# Shaping a minibinder against a hydrogenase maturation protease

The target is a bacterial hydrogenase maturation protease, and the binder is a helical protein of 71 residues.

Target sequence: MIPVSVVRPTCCESILTDLLIVGVGNLLMGDDGAGLRVIERLRGEILPEGVRLEDAGLCGLGLLDIWRGHRKVWLIDAVNVAGGCPGEVRWLPAQAVPRVERFDAHGGLEAVLTLAAELGELPEELELLAIVPEQVAPGQRLSAACARAVEAAVGMVLERLA

Starting binder: MEYSKHQKKAIIRAFKKAEKGDDEEIKKVYKVLKELYEEFVEEMEDVDSEDAEEVKEYMENLIEFLEEKLQ

Structure prediction before any mutation:
Amino acid sequence: MIPVSVVRPTCCESILTDLLIVGVGNLLMGDDGAGLRVIERLRGEILPEGVRLEDAGLCGLGLLDIWRGHRKVWLIDAVNVAGGCPGEVRWLPAQAVPRVERFDAHGGLEAVLTLAAELGELPEELELLAIVPEQVAPGQRLSAACARAVEAAVGMVLERLA
Amino acid sequence: MEYSKHQKKAIIRAFKKAEKGDDEEIKKVYKVLKELYEEFVEEMEDVDSEDAEEVKEYMENLIEFLEEKLQ
């Protein structure tokens, strides 16, 4: 008698993708576009299989739909970090988001994450790559500090994917 | 951009989740949603877009639903 192998059901959410990298911000507000610039730069790189890039812009609440089904999510955003210097780039856990300051109220990343937590919609692994802005003001150009930070952030993403 | 599509889908999912919540869960969702709604309306003040108006209506419907549940 040949034993019947037990096929484990796969979790639909966990098989959709391994990692989603999402840029958030406003390209029309100077350094507030830094996260989106990192996504733009990463599209020119060769990435491991199972990595998706998304330009979420000012998606706000729509972030919950964008990241749905992804086990790991890395957000890239221009945010003030206590004691941070303009142009610094740091990996922060999702729990640190309420403790960072934001320049504007583009749907509030803190509020979106709070809602996701209340709805049980947070990804299993959620991290923030924070870029400390120098100037958030009307305009499409990055400050010199944040232009360098975008390149550093690209390097940090690629290093972590390796 | 397809921002309105993602926002509408997220609102629909929030509706479905809120239907199953107890009063404390609904209160927390309601408070955060009101904050997001106020910020959305302010950001879209100068935007004349059918997509923006649809998202606004979706958020208003969810807010009204939650207010009824809390009564």

The site is a largely hydrophobic surface around target Leu61, Ala111, Leu115 and Leu119, bordered by charged Asp65, Arg68, Glu118 and Glu121. The binder's first two helices lie against it.

All structures and binding effects here are computed, not measured. Each mutant is compared with the template, the best design so far.

## p.Leu36Asn

Q: Binder Leu36, in helix 2, rests on target Leu61, Gly107 and Ala111. Would p.Leu36Asn tighten or loosen the predicted grip?

A: Loosen it greatly, leaving no reliable bound arrangement. A polar amide probably sheds water here without finding hydrogen-bond partners in return.

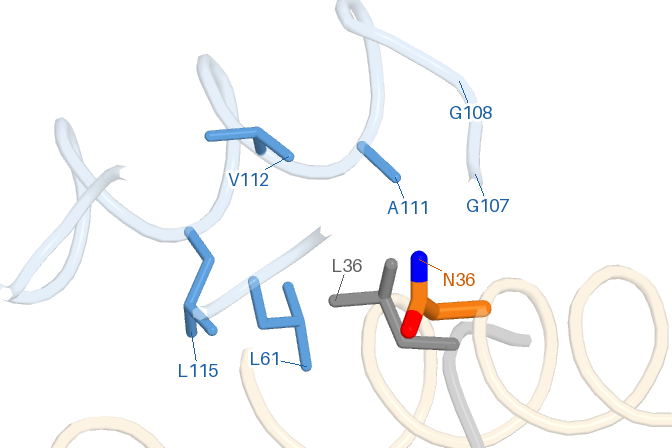
Binder p.Leu36Asn near target Leu61 and Ala111, with the old side chain gray, the new one orange and target residues blue. The close-ups each come from a single predicted structure, whose polar contacts are dashed; the text follows the consensus of the predictions, so the two can differ.

## p.His6Gln

Q: Binder His6, in helix 1, touches target Cys59, Gly62 and Ile66 and hydrogen-bonds to Asp65. Where does p.His6Gln belong: stronger binder, weaker binder, or no change?

A: A much weaker binder, as predicted, with no dependable placement. Glutamine can hydrogen-bond but presumably cannot reproduce the ring's packing.

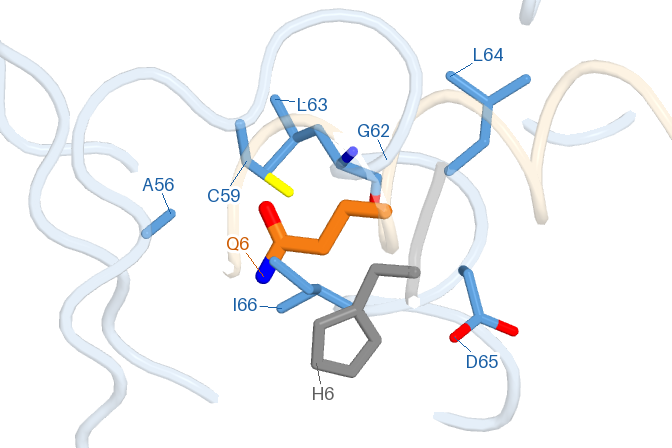
p.His6Gln, laid onto the earlier design's pose, near target Gly62, Asp65 and Ile66.

## p.Gln7Leu + p.Ala14Tyr + p.Lys28Gln

Q: Binder Gln7 hydrogen-bonds to the backbone of target Cys59, Ala14 grazes Leu119, and Lys28 lies against Glu118. Does this mutant improve predicted binding?

A: No, it declines sharply, and the docking is uncertain. Leucine cannot make Gln7's side-chain hydrogen bond, but any of the three mutations could be responsible.

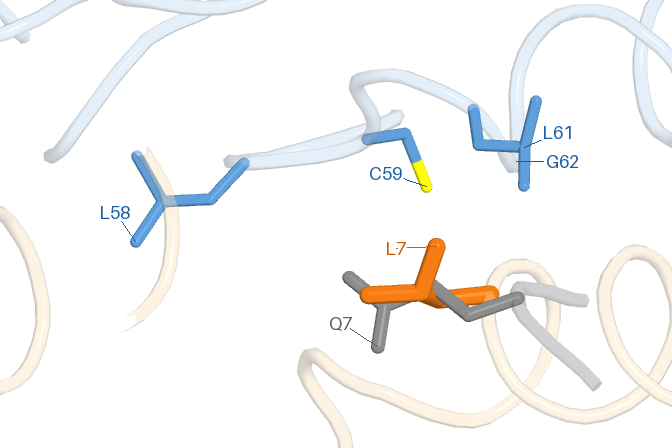
p.Gln7Leu near target Cys59 and Leu61.

## p.Arg13Tyr + p.Leu33Lys + p.Glu43Val

Q: Binder Arg13 salt-bridges to target Glu121 beside Arg68, Leu33 brushes Leu61, and Glu43 hydrogen-bonds to His106. Is this trio bad news for predicted binding?

A: Yes, very bad news, and no convincing complex emerges. Lost polar partnerships and a charge near Leu61 could each contribute.

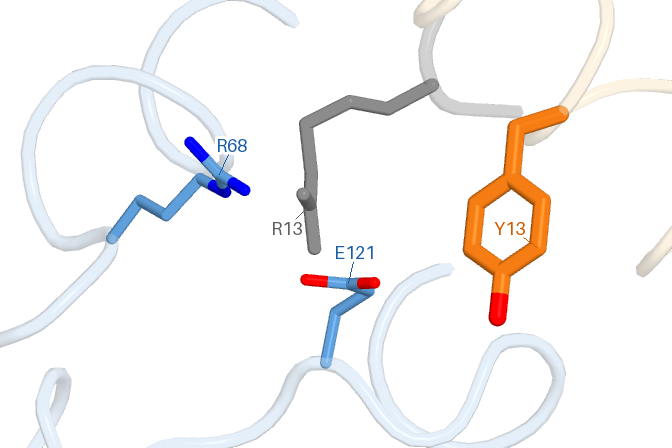
p.Arg13Tyr, superposed on the earlier design's pose, near target Arg68 and Glu121.

## p.His6Lys

Q: Binder His6 hydrogen-bonds to target Asp65, an acid. Does p.His6Lys strengthen the modelled hold?

A: No, it gets far weaker, with no trustworthy placement. An opposite charge apparently cannot replace a compact ring against Gly62 and Ile66.

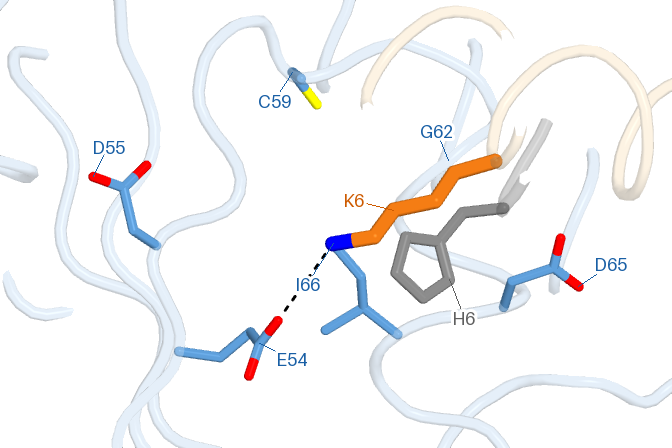
p.His6Lys near target Gly62, Asp65 and Ile66.

## p.His6Asn + p.Arg13Lys + p.Leu36Ile

Q: Binder His6 contacts target Asp65, Arg13 pairs with Glu121, and Leu36 covers Leu61. For these conservative swaps, is the prediction gain, loss, or wash?

A: A large loss, with the binding mode unresolved. Each swap keeps some chemistry but alters reach or shape, and their effects cannot be separated.

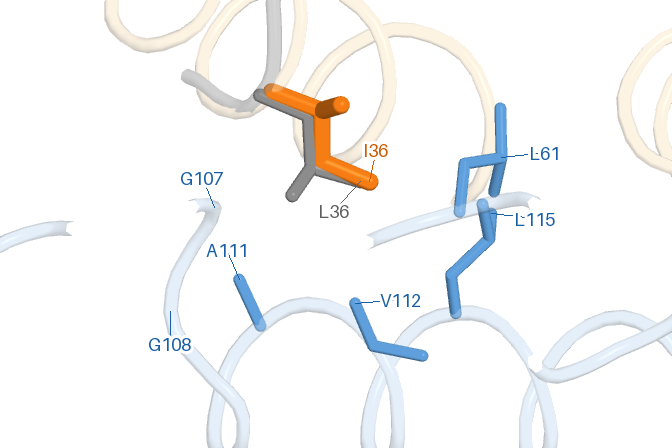
p.Leu36Ile, laid onto the earlier design's pose, near target Leu61 and Ala111.

## p.Ala14Ser

Q: Binder Ala14, in helix 1, just reaches target Leu119. Would p.Ala14Ser tighten or loosen the computed grip?

A: Loosen it greatly, leaving the placement in doubt. So light a contact hardly explains this, though a hydroxyl may suit the nonpolar neighbor poorly, and serine favors helices less.

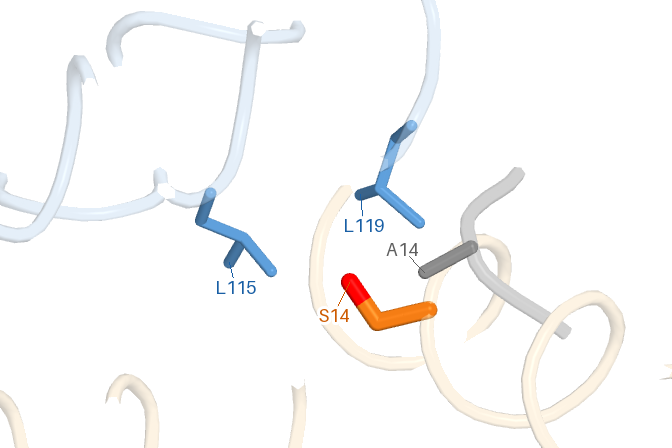
p.Ala14Ser near target Leu115 and Leu119.

## p.His6Phe

Q: Binder His6 sets its ring against target Gly62 and Ile66, beside Asp65. Is p.His6Phe predicted to be stronger, weaker, or unchanged?

A: Much weaker, without a reliable docking. Phenylalanine keeps a ring but cannot hydrogen-bond to Asp65. The substitutions together suggest that this position needs both histidine's shape and its polarity.

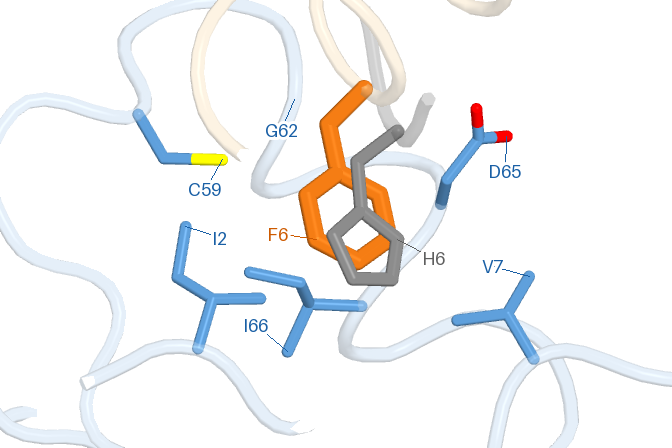
p.His6Phe near target Gly62, Asp65 and Ile66.

## p.Leu36Phe

Q: Binder Leu36 sits among target Leu61, Gly107 and Ala111. Does p.Leu36Phe improve on the template's predicted binding?

A: No, it declines and the placement is unsure, although the drop is milder than with asparagine. Hydrophobicity probably helps, but a rigid ring may fit worse than leucine.

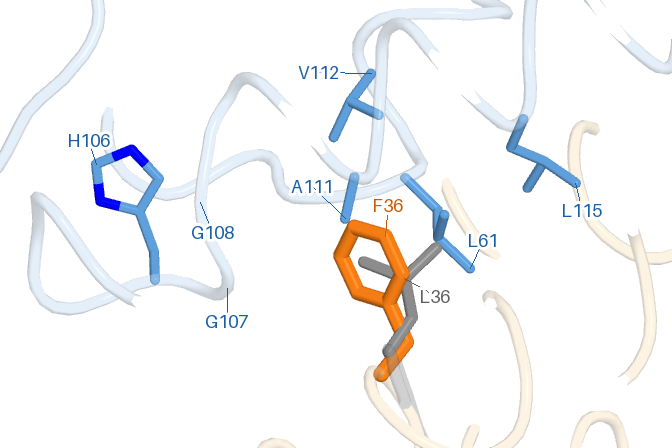
p.Leu36Phe near target Leu61, Ala111 and Val112.

## p.Tyr3Val

Q: Binder Tyr3, early in helix 1, leans on target Gly57 and Cys59. Is p.Tyr3Val bad news for modelled binding?

A: No, neither good nor bad. Valine keeps the Cys59 contact and loses Gly57, suggesting that the ring is dispensable here. The template keeps tyrosine.

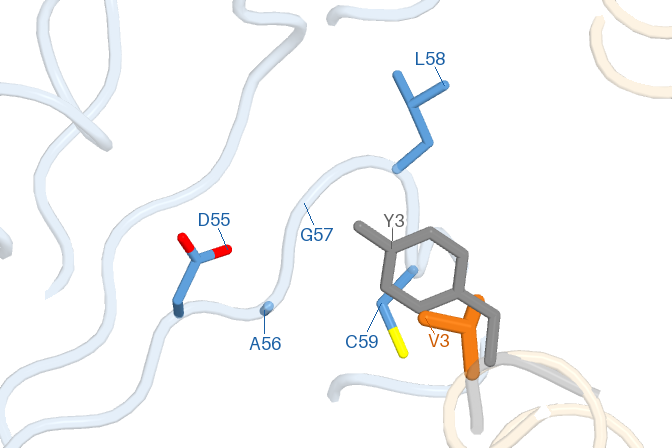
p.Tyr3Val near target Gly57 and Cys59.

## p.Tyr3Ile + p.Lys17Val + p.Val32Ile

Q: Binder Tyr3 touches target Gly57 and Cys59, Lys17 meets Leu119 and salt-bridges to Glu121, and Val32 contacts Ala111, Thr114 and Leu115. Does this mutant strengthen the predicted hold?

A: No, it gets weaker, and the docking is doubtful. Since position 3 tolerates valine, the lost salt bridge or crowding at 32 seems likelier to blame, though neither is isolated.

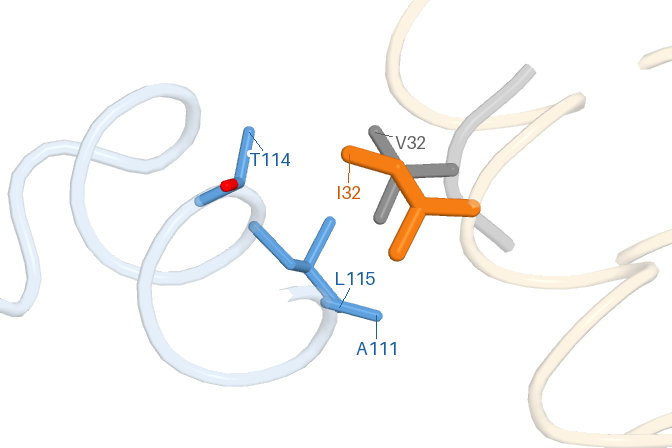
p.Val32Ile near target Ala111, Thr114 and Leu115.

## p.Val29Ile

Q: Binder Val29, in helix 2, rests on target Leu115. Is p.Val29Ile a predicted gain, loss, or wash?

A: A gain, and this mutant becomes the template. The contact shifts to Leu119, so the extra carbon probably extends nonpolar packing toward that leucine.

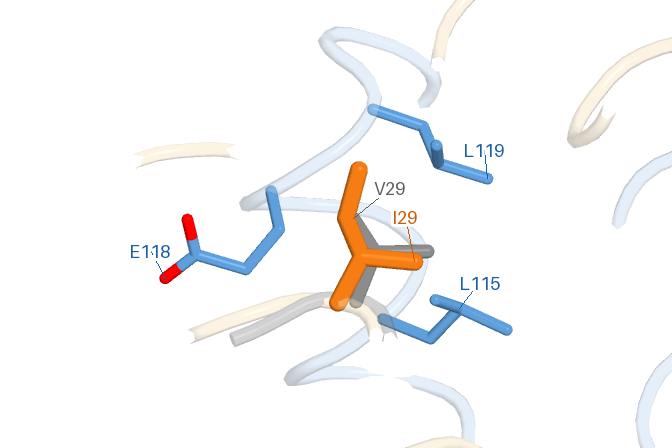
p.Val29Ile near target Leu115 and Leu119.

## p.Gln7Leu + p.Arg13Gln + p.Ala14Ser

Q: Binder Gln7 bonds to target Cys59's backbone, Arg13 pairs with Glu121, and Ala14 now sits against Leu119. Would these mutations tighten or loosen the modelled grip?

A: Loosen it greatly, with no credible complex. Serine 14 alone is costly in the starting design, so this result says little about the other two mutations.

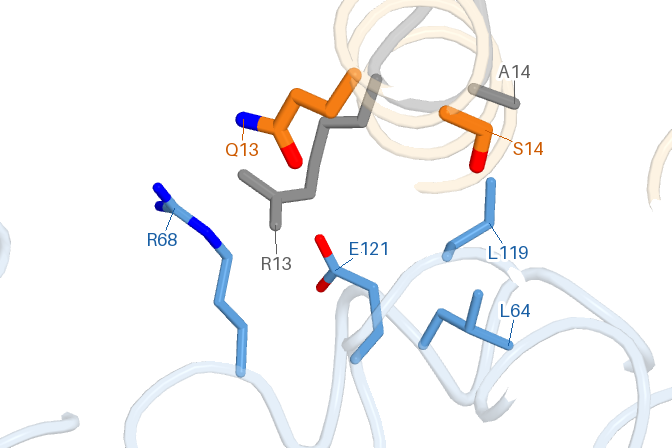
p.Arg13Gln + p.Ala14Ser, superposed on the earlier design's pose, near target Arg68, Leu119 and Glu121.

## p.Ala14Lys

Q: Binder Ala14 touches target Leu119. Which bin does the prediction give p.Ala14Lys: stronger, weaker, or no change?

A: Much weaker, with an uncertain placement. Although target Glu121 is nearby, this spot seems to resist polar groups, as serine also suggests.

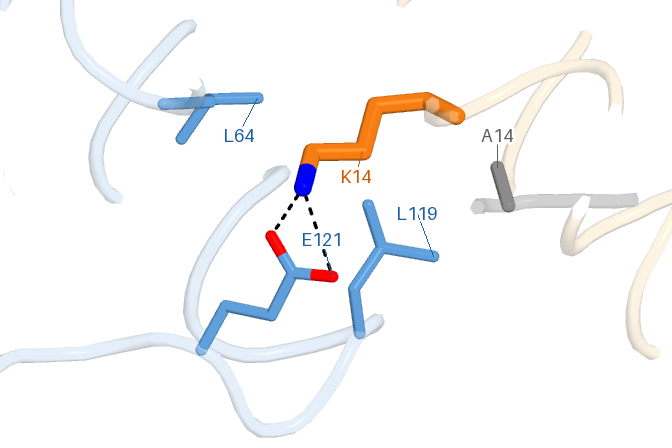
p.Ala14Lys near target Leu64, Leu119 and Glu121.

## p.Ala10Val

Q: Binder Ala10, in helix 1, contacts target Leu61. Does p.Ala10Val improve predicted binding?

A: Yes, greatly, and it joins Ile29 in the template. Valine touches Leu61, Gly62, Leu64 and Asp65, while binder Tyr3 gains contact with Leu58 and Gln7 with Leu61. The added methyl groups probably fill a hollow that alanine leaves open.

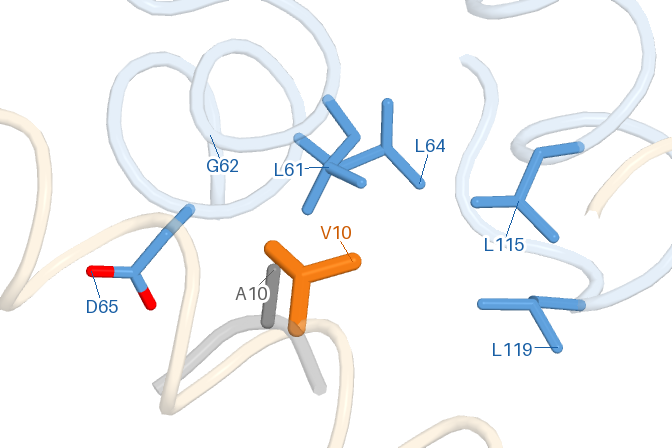
p.Ala10Val near target Leu61, Gly62, Leu64 and Asp65.

## p.Glu43Asn

Q: Binder Glu43, in helix 2, now only skims target Gly107. Is p.Glu43Asn bad news for computed binding?

A: No, neither good nor bad. Asparagine makes no lasting target contact, and there is apparently little to lose. The template stays.

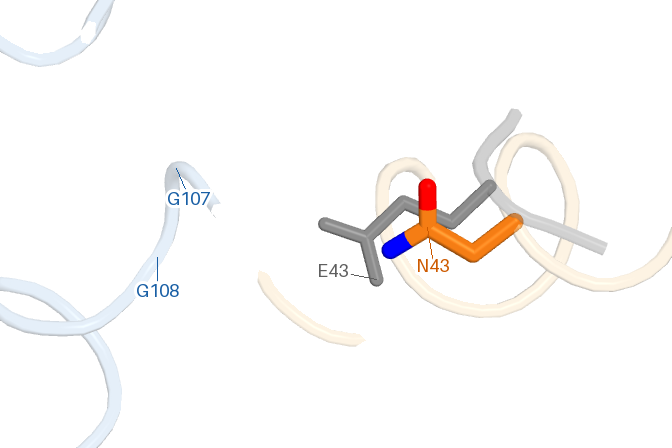
p.Glu43Asn near target Gly107 and Gly108.

## p.Lys9Met + p.Ala14Leu + p.Glu39Tyr

Q: Binder Lys9 lies against target Asp65, Ala14 meets Leu119, and Glu39 grazes Gly107 and Gly108. Does this mutant strengthen the predicted hold?

A: No, it gets weaker. Leu14 keeps the Leu119 contact and Tyr39 settles on both glycines, but Met9 scarcely reaches Asp65. Elsewhere, binder Tyr3 trades Leu58 for a hydrogen bond to Asp55, Ile11 and Ile29 gain packing, and Arg13 loses packing against Glu121. Removing a positive charge beside Asp65 may hurt, but the contacts identify no single cause.

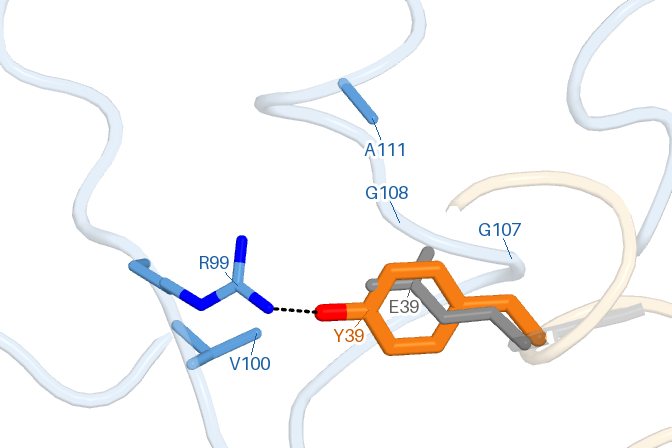
p.Glu39Tyr near target Gly107 and Gly108.

## p.Arg13Gly

Q: Binder Arg13 now salt-bridges to target Asp65 and Glu121, close to the like charge of Arg68. Is p.Arg13Gly a predicted gain, loss, or wash?

A: A large loss, with no dependable docking. Any relief from repulsion is probably outweighed by the lost salt bridges, and glycine may also destabilize helix 1.

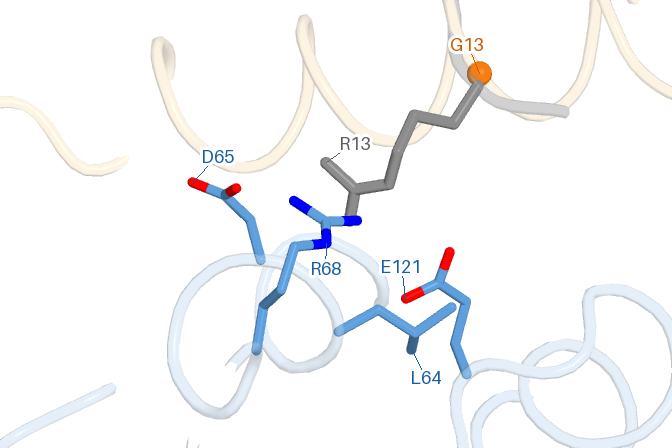
p.Arg13Gly near target Asp65, Arg68 and Glu121.

## p.Glu38Ala + p.Glu43Asn + p.Asp46Phe

Q: In helix 2, binder Glu38 and Asp46 have no persistent target contact, and Glu43 skims Gly107. Would these mutations tighten or loosen the predicted grip?

A: Tighten it, and all three enter the template. Phe46 lies against target Asn26, Leu28, Met29 and Leu58, Asn43 touches Leu58, and binder Ile11 gains contact with Leu61. Ala38 still has no steady partner. Since p.Glu43Asn alone changes little, the ring covering a nonpolar loop patch is a plausible explanation, though it is never tested alone.

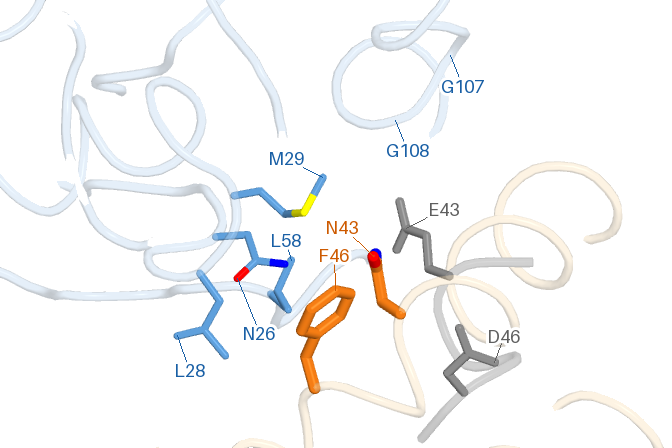
p.Glu43Asn + p.Asp46Phe near target Asn26, Leu28, Met29 and Leu58.

## What the target wants

The best design carries p.Ala10Val + p.Val29Ile + p.Glu38Ala + p.Glu43Asn + p.Asp46Phe. Its interface is modelled with confidence, and its predicted binding far exceeds that of the start.

Final binder: MEYSKHQKKVIIRAFKKAEKGDDEEIKKIYKVLKELYAEFVENMEFVDSEDAEEVKEYMENLIEFLEEKLQ

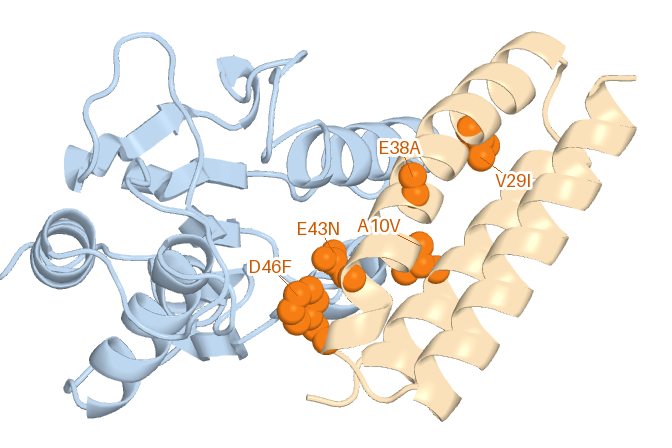
The final complex, with the target pale blue, the binder pale orange and side chains that differ from the start as orange spheres.

The predictions favor a closely fitted aliphatic center: binder Val10 and Leu36 on target Leu61, with Val32 against Ala111 and Leu115. Isoleucine is preferred to valine at 29, although it shows no steady target contact in the final model. Phe46 appears to extend the interface onto the target's Leu28, Met29 and Leu58.

Around that center, they favor binder His6 for packing and hydrogen-bonding to target Asp65, and Arg13 for bridging Asp65 and Glu121. Gln7, bonded to Cys59's backbone, looks worth keeping, though it changes only in combinations. Positions 3 and 43 tolerate valine and asparagine, respectively.

They disfavor replacing His6, stripping the side chain from Arg13, putting serine or lysine in place of Ala14, and exchanging Leu36 for an amide or an aromatic ring.